Mutating an antibody Fv against ribosomal protein uL30

The target is bacterial large ribosomal subunit protein uL30: MGKKVLVIKQIRSGIGRPEKHKRILKSLGFRKLNQVRVVDDVPEIRGQINKIPHLVEILEEKEVD

The starting Fv, with each chain numbered sequentially: VH: QVQLVQSGAEVKKPGASVKVSCKASGYTFTRYYINWMRQAPGQGLEWMGWIDPEDGKTTYADKFQGRVTFTLDTSISTAYMELSRLRSDDTAVYYCARGFTRNPESGLHYWGQGTLVTVSS VL: DVVMTQSPLSLPVTLGQPASISCRSSQSLLEGDNVNFLHWYLQKPGQSPQLLIYLNFLRRSGVPDRFSGSGSGTDFTLKISRVEAEDVGVYYCMQSFELPYTFGQGTKLEIK

Backbone model:
């Protein structure tokens, strides 16, 4: 059975944003603007992304082996 | 469904120019860069650059800087590539392509059918 | 410019057998700790290139699961677990880590 992942991108800088939002970016593994990450598609991760929809975009939802 | 349809084959003499069109359909034209590649007969692929249809900003690979121009007609969702001062080694199939994302950092998902440009004396 | 080097350049295979194609880059394509900006295309005879694998391991929709990508940094491999007749063509890796985007020389897969 495959594992679900999300392909996500930081589309806005965290500079000048609330500290809580910067911590979410860091917890998702982002270190810079325009970085692309592949993360687990689980409720915890989706909850974090949904708190910062103006900073992070979900590019694709995929299942991997 | 996303489609990129290119203009027909061209035969040119050295020193001439060629303009290849790439008509897009099935998506919002201004949301994705149009990339241009070429492939000489029996050879590999070479990226020539891109144009952002939102603002017309272009990026050219250094090899083509000064000889290639990318333009747009957004009213008909069409991109153009013009290559000037043609040489025989510009004989190639020219492709337009679009990525899954605005900038094609995640790869080139949709390709035109290719346009053969033959440069012969 | 990032130089992409494929091997082998010619790959005759027997139907039903596995195949592997190597792609090496002159610098790391890894951003952060989990994303490589490396993609694989197949150009079937007489056709435009078609994307198979992007970001090294994500299969494009409709690509059979016998295709997989592996590796990281500077060394990458495309694997075909069981070669079929429809897999014939030229395989290219491409990097999108920095401009200009560059392709490997291609690997021609053919049935022997």

Every structure and binding outcome described here is computed, not measured.

Round 1. Light Asp33 forms a salt bridge with target Arg37. What does light Asp33Gly do?

Prediction: Binding is expected to stay about the same, and the starting Fv remains the working design. The salt bridge goes, but the backbone of light Gly32 gains a hydrogen bond to target Arg37, which may compensate.

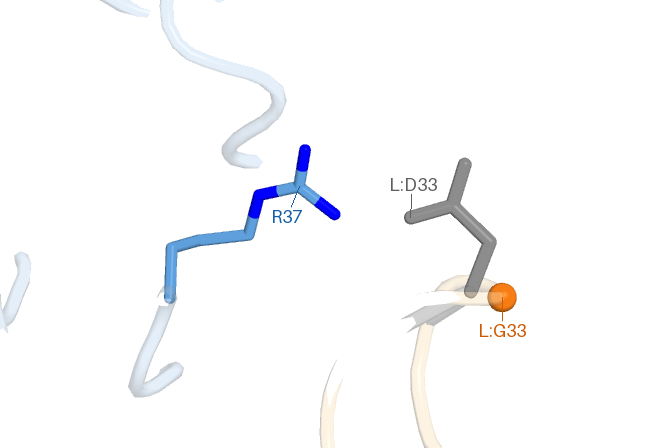
Light Asp33Gly beside target Arg37, with the old side chain gray, the new one orange and the target blue. Each close-up shows one of several predicted models, with close polar atoms joined by dashes; the text goes by what most predictions agree on, which may be fewer bonds.

Round 2. Heavy Ser106, in CDR-H3, has no lasting contact with the target. How does heavy Ser106Ile fare?

Prediction: It is predicted to boost binding greatly and joins the working design. The isoleucine only grazes target Glu60, while light Glu31 gains a hydrogen bond to the target's Val36 backbone and light Gly32 gains one to target Arg37. The larger side chain may settle the wider interface, although heavy Phe100 leaves target Leu59 and light Asp65 nears the like-charged target Asp65.

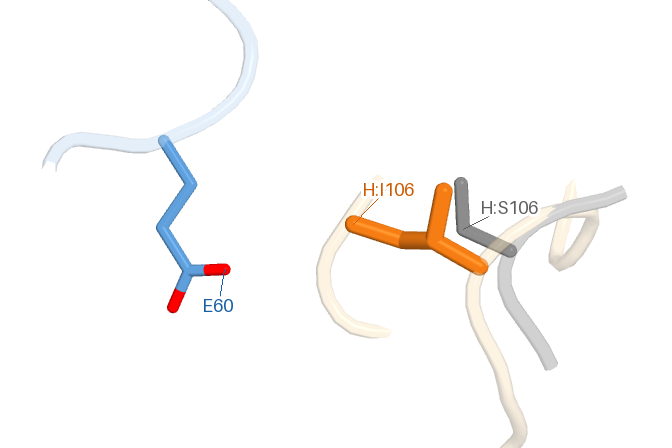
Heavy Ser106Ile with target Glu60.

Round 3. Light Asp33 still pairs with target Arg37. What follows from light Asp33Gln?

Prediction: The mutation is predicted to diminish binding sharply, so aspartate stays. Glutamine finds no stable partner, both hydrogen bonds from round 2 vanish, and light Asn34 stops packing against target Arg37. Since glycine was tolerated in the starting Fv, disturbance of CDR-L1 may matter more than the lost charge.

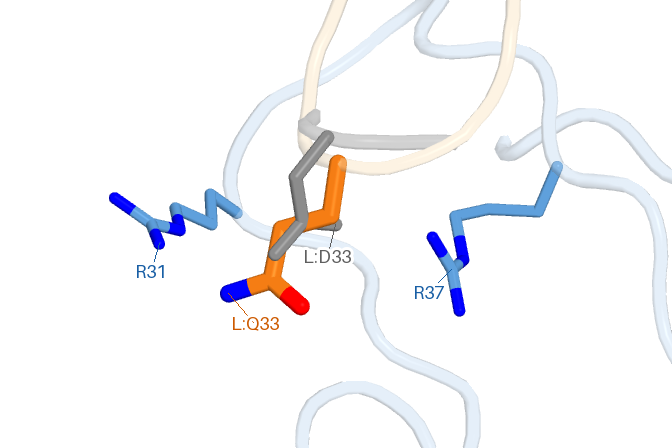
Light Asp33Gln with target Arg31 and Arg37.

Round 4. Heavy Asn103, in CDR-H3, makes no consistent target contact. What happens with heavy Asn103Tyr?

Prediction: Tyrosine is predicted to boost binding and is carried forward. It lies against target Lys9 and Leu59 and hydrogen-bonds to target Glu57, while heavy Ile106 now meets target Val36 and Leu59. The ring probably reaches nonpolar surface that asparagine cannot, with its hydroxyl suiting the nearby acid.

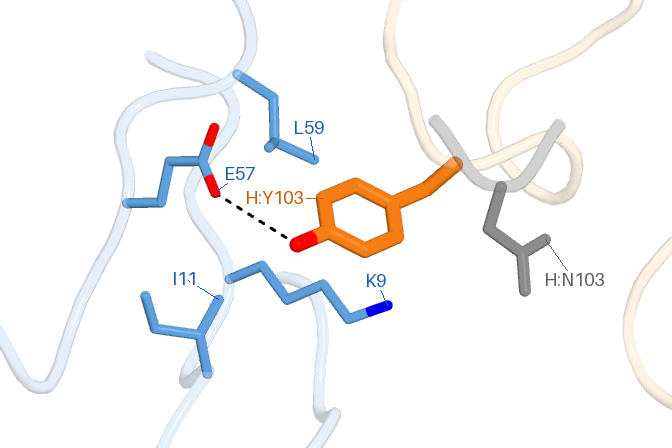
Heavy Asn103Tyr with target Lys9, Ile11, Glu57 and Leu59.

Round 5. Light Val35, in CDR-L1, rests against target Arg37 and Val38. What is the effect of light Val35Leu?

Prediction: Modelled binding falls steeply, and valine is retained. Leucine adds target Val36, and light Glu31 pairs with target Lys32, but heavy Tyr103 loses its hydrogen bond and heavy Ile106 its packing. Extra bulk here may shift the target away from CDR-H3.

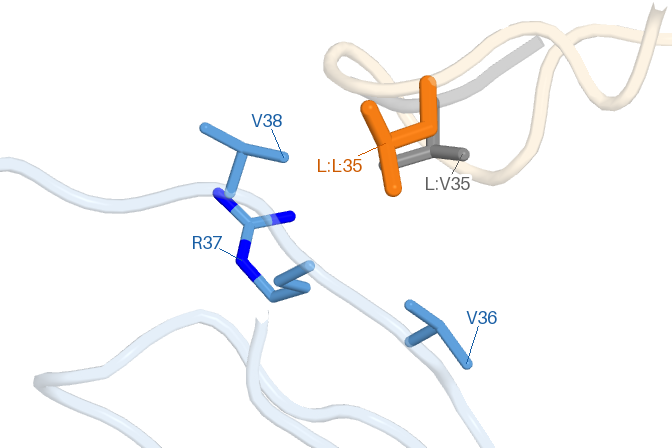
Light Val35Leu with target Val36, Arg37 and Val38.

Round 6. Heavy Glu105, in CDR-H3, makes a salt bridge to target Lys9. How does heavy Glu105Asp compare?

Prediction: It is predicted to diminish binding and is set aside. The salt bridge disappears, and heavy Ile106 slips off target Leu59. Aspartate has the same charge but, one carbon shorter, apparently lacks the reach.

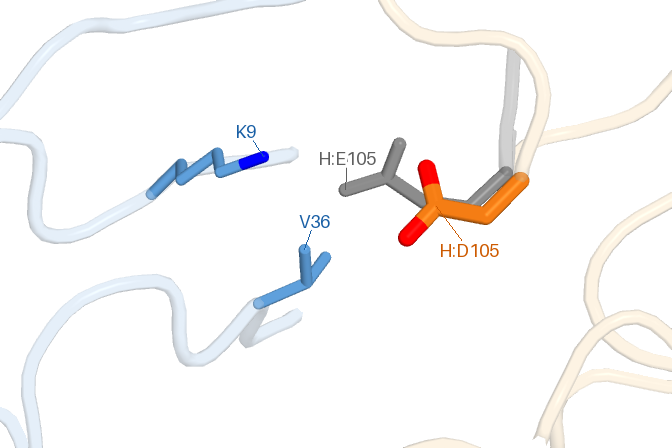
Heavy Glu105Asp with target Lys9 and Val36.

Round 7. Light Leu58, in CDR-L2, brushes target Val5, Val7, Lys62 and Val64. What does light Leu58Asp bring?

Prediction: Aspartate is predicted to diminish binding greatly, so leucine remains. The Fv sits differently on the target, with the new acid bridging to target Lys62 but close to the negative target Glu60. A mostly nonpolar patch probably suits a polar side chain poorly, and repulsion may add to the cost.

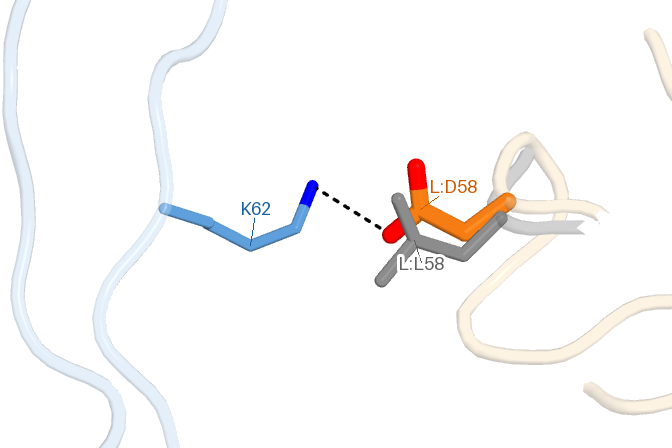
Light Leu58Asp with target Lys62, the old binder superimposed on the new pose.

Round 8. Heavy Pro53, in CDR-H2, has no regular contact with the target. What comes of heavy Pro53Ala?

Prediction: This mutation is predicted to boost binding and enters the working design. Alanine has no regular target contact either, so the contacts do not explain the gain.

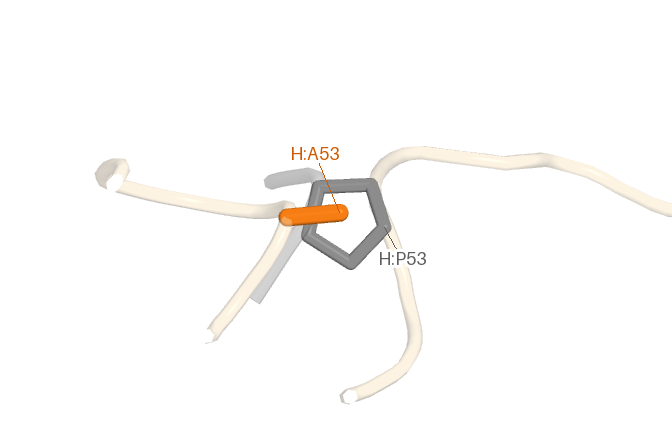
Heavy Pro53Ala, with no target residue near enough to draw.

Round 9. Light Leu58 still skims target Val5, Val7, Lys62 and Val64. What about light Leu58Asn?

Prediction: Computed binding drops sharply, and leucine is kept. The variant cannot be placed reliably on the target, so its contacts are unknown. With neutral asparagine and charged aspartate both faring badly, the likely common cause is the loss of a hydrophobic side chain.

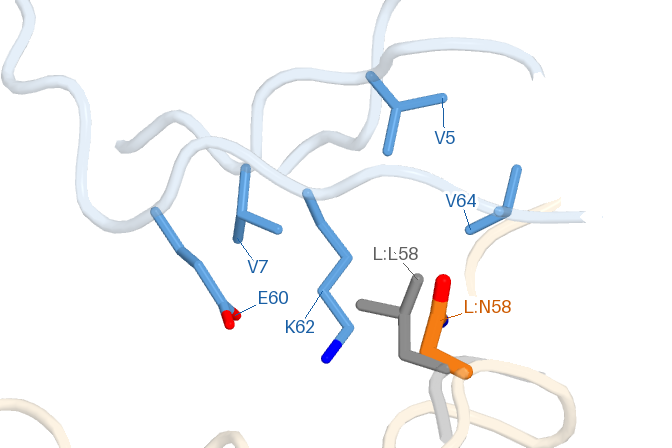
Light Leu58Asn overlaid on the earlier design's pose, with target Val5, Val7, Glu60, Lys62 and Val64.

Round 10. Light Tyr54, a framework residue, lies against target Glu60 and hydrogen-bonds to it. How does light Tyr54Arg fare?

Prediction: Arginine is predicted to diminish binding and is not adopted. It forms a salt bridge with target Glu60 but brings positive charge near target Lys62. A neutral ring with a hydroxyl may better suit this surface of mixed charge.

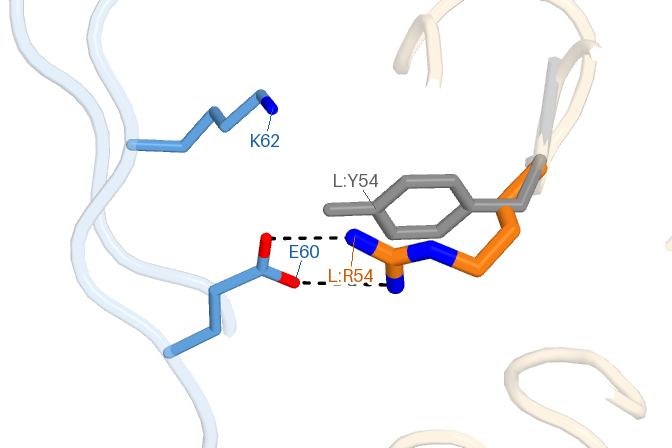
Light Tyr54Arg with target Glu60 and Lys62.

Round 11. Light Arg59, in CDR-L2, has a salt bridge to target Asp65 and a backbone hydrogen bond to target Lys62. What does light Arg59Trp do?

Prediction: Expected binding weakens, so arginine stays. The backbone bond survives, but tryptophan cannot form the salt bridge. That loss seems to outweigh any relief from light Asp65 no longer lying near target Asp65.

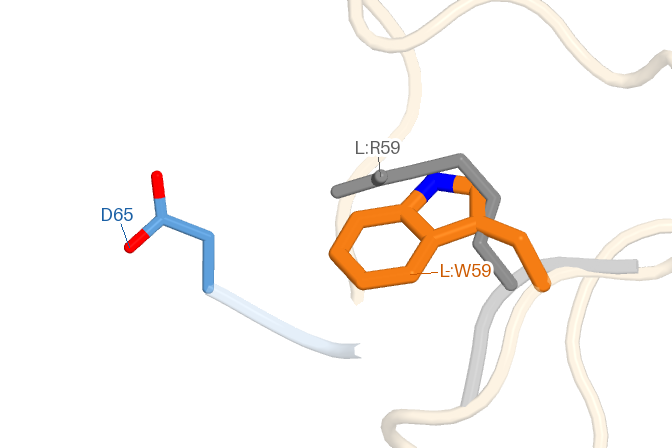
Light Arg59Trp with target Asp65.

Round 12. Light Glu31, in CDR-L1, contacts target Gln35 and hydrogen-bonds to the backbone of target Val36. What results from light Glu31Arg?

Prediction: The charge reversal is predicted to diminish binding severely and is dropped. Arginine loses the hydrogen bond and hardly meets target Gln35. It probably cannot replace glutamate as an acceptor, and nearby target Lys32 may disfavor its charge.

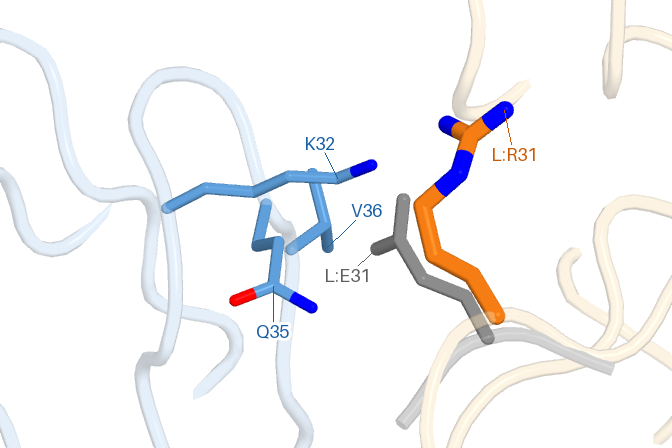
Light Glu31Arg with target Lys32, Gln35 and Val36.

Round 13. Light Phe57, in CDR-L2, sits against target Val38 and Val64. How does light Phe57Leu compare?

Prediction: Modelled binding is essentially unchanged, and the working design keeps phenylalanine. Leucine holds no persistent target contact, which suggests that the ring's packing contributes little.

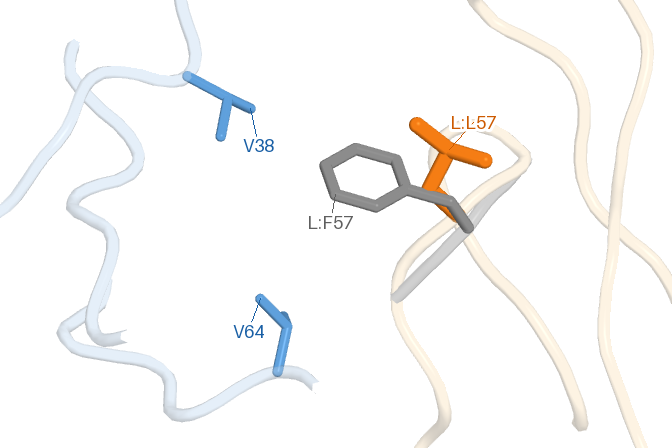
Light Phe57Leu with target Val38 and Val64.

Round 14. Light Asn34, in CDR-L1, leans on target Arg37 and hydrogen-bonds to the backbone of target Val38. What happens with light Asn34Tyr?

Prediction: It is predicted to diminish binding greatly, so asparagine remains. Tyrosine still meets target Arg37 but bonds to the backbone of target Gly29 instead. Light Glu31 and Gly32 lose their hydrogen bonds, and light Val35 leaves target Val38. The large ring probably pries the loop off the target strand.

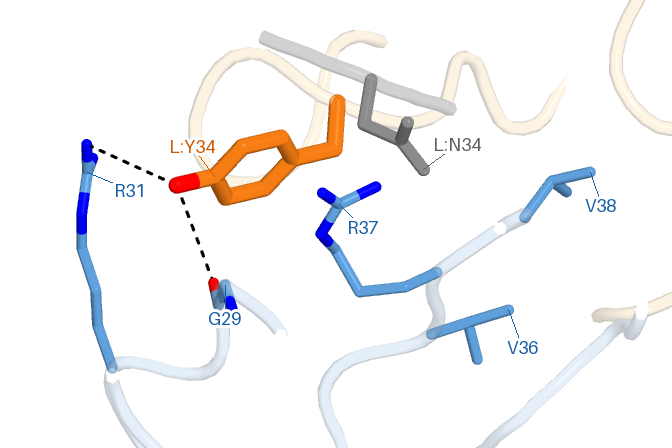
Light Asn34Tyr with target Gly29, Arg31, Val36, Arg37 and Val38.

Round 15. Heavy Thr101, in CDR-H3, rests on target Leu59. What is the effect of heavy Thr101Tyr?

Prediction: Tyrosine is predicted to diminish binding, and threonine is retained. The ring only brushes target Glu57. Heavy Phe100 regains target Leu59, but heavy positions 101 and 106 both lose it, suggesting that a compact side chain fits better here.

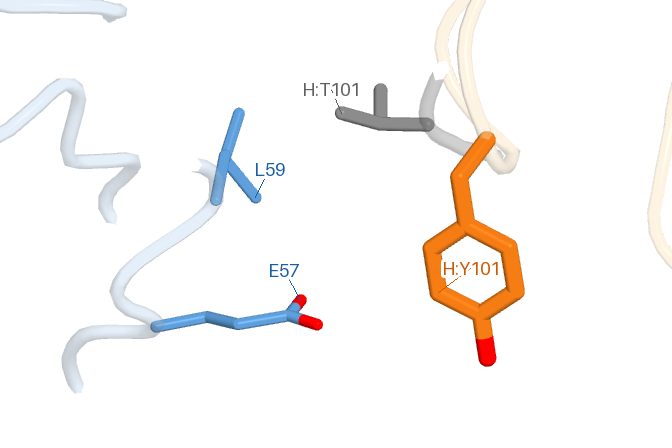
Heavy Thr101Tyr with target Glu57 and Leu59.

The best design overall carries heavy Pro53Ala/Asn103Tyr/Ser106Ile. Its interface is modelled with confidence, and it is predicted to bind far better than the starting Fv.

Its sequence: VH: QVQLVQSGAEVKKPGASVKVSCKASGYTFTRYYINWMRQAPGQGLEWMGWIDAEDGKTTYADKFQGRVTFTLDTSISTAYMELSRLRSDDTAVYYCARGFTRYPEIGLHYWGQGTLVTVSS VL: DVVMTQSPLSLPVTLGQPASISCRSSQSLLEGDNVNFLHWYLQKPGQSPQLLIYLNFLRRSGVPDRFSGSGSGTDFTLKISRVEAEDVGVYYCMQSFELPYTFGQGTKLEIK

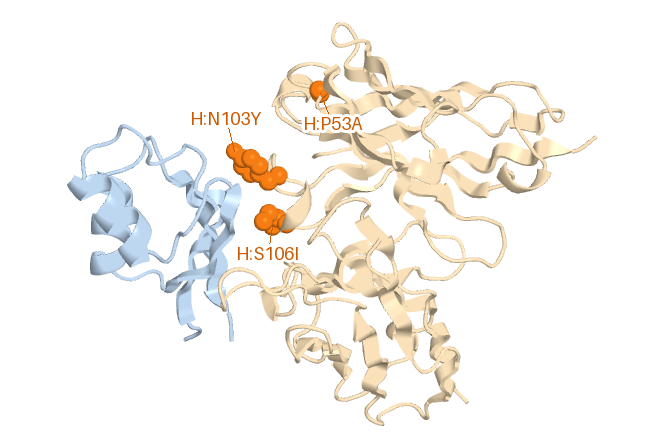
The final complex, with the target pale blue, the binder pale orange and side chains that differ from the start as orange spheres.

On the heavy chain, the predictions favor covering target Val36, Leu59 and Lys9 with CDR-H3. That means a hydrophobic Ile106, a compact Thr101, an aromatic Tyr103 that also bonds to target Glu57, and Glu105, an acid long enough to reach the lysine. They also favor heavy Ala53, for no evident reason.

On the light chain, they favor Glu31, Gly32, Asn34 and Val35 fitting closely along the target strand from Gln35 to Val38, with several hydrogen bonds involving backbone atoms. Light Asp33 is preferred to glutamine, although its salt bridge is not among the final contacts. Near target residues 60 to 65, they favor light Tyr54 as a neutral hydrogen-bond donor, light Leu58 as a hydrophobic group and light Arg59 as a positive charge. The ring of light Phe57 appears dispensable.

The predictions argue against added bulk at light 34, light 35 and heavy 101, polar residues at light 58, arginine at light 31 or 54, and a shorter acid at heavy 105. On this target, a new contact tends to help when the surrounding hydrogen bonds and packing largely survive.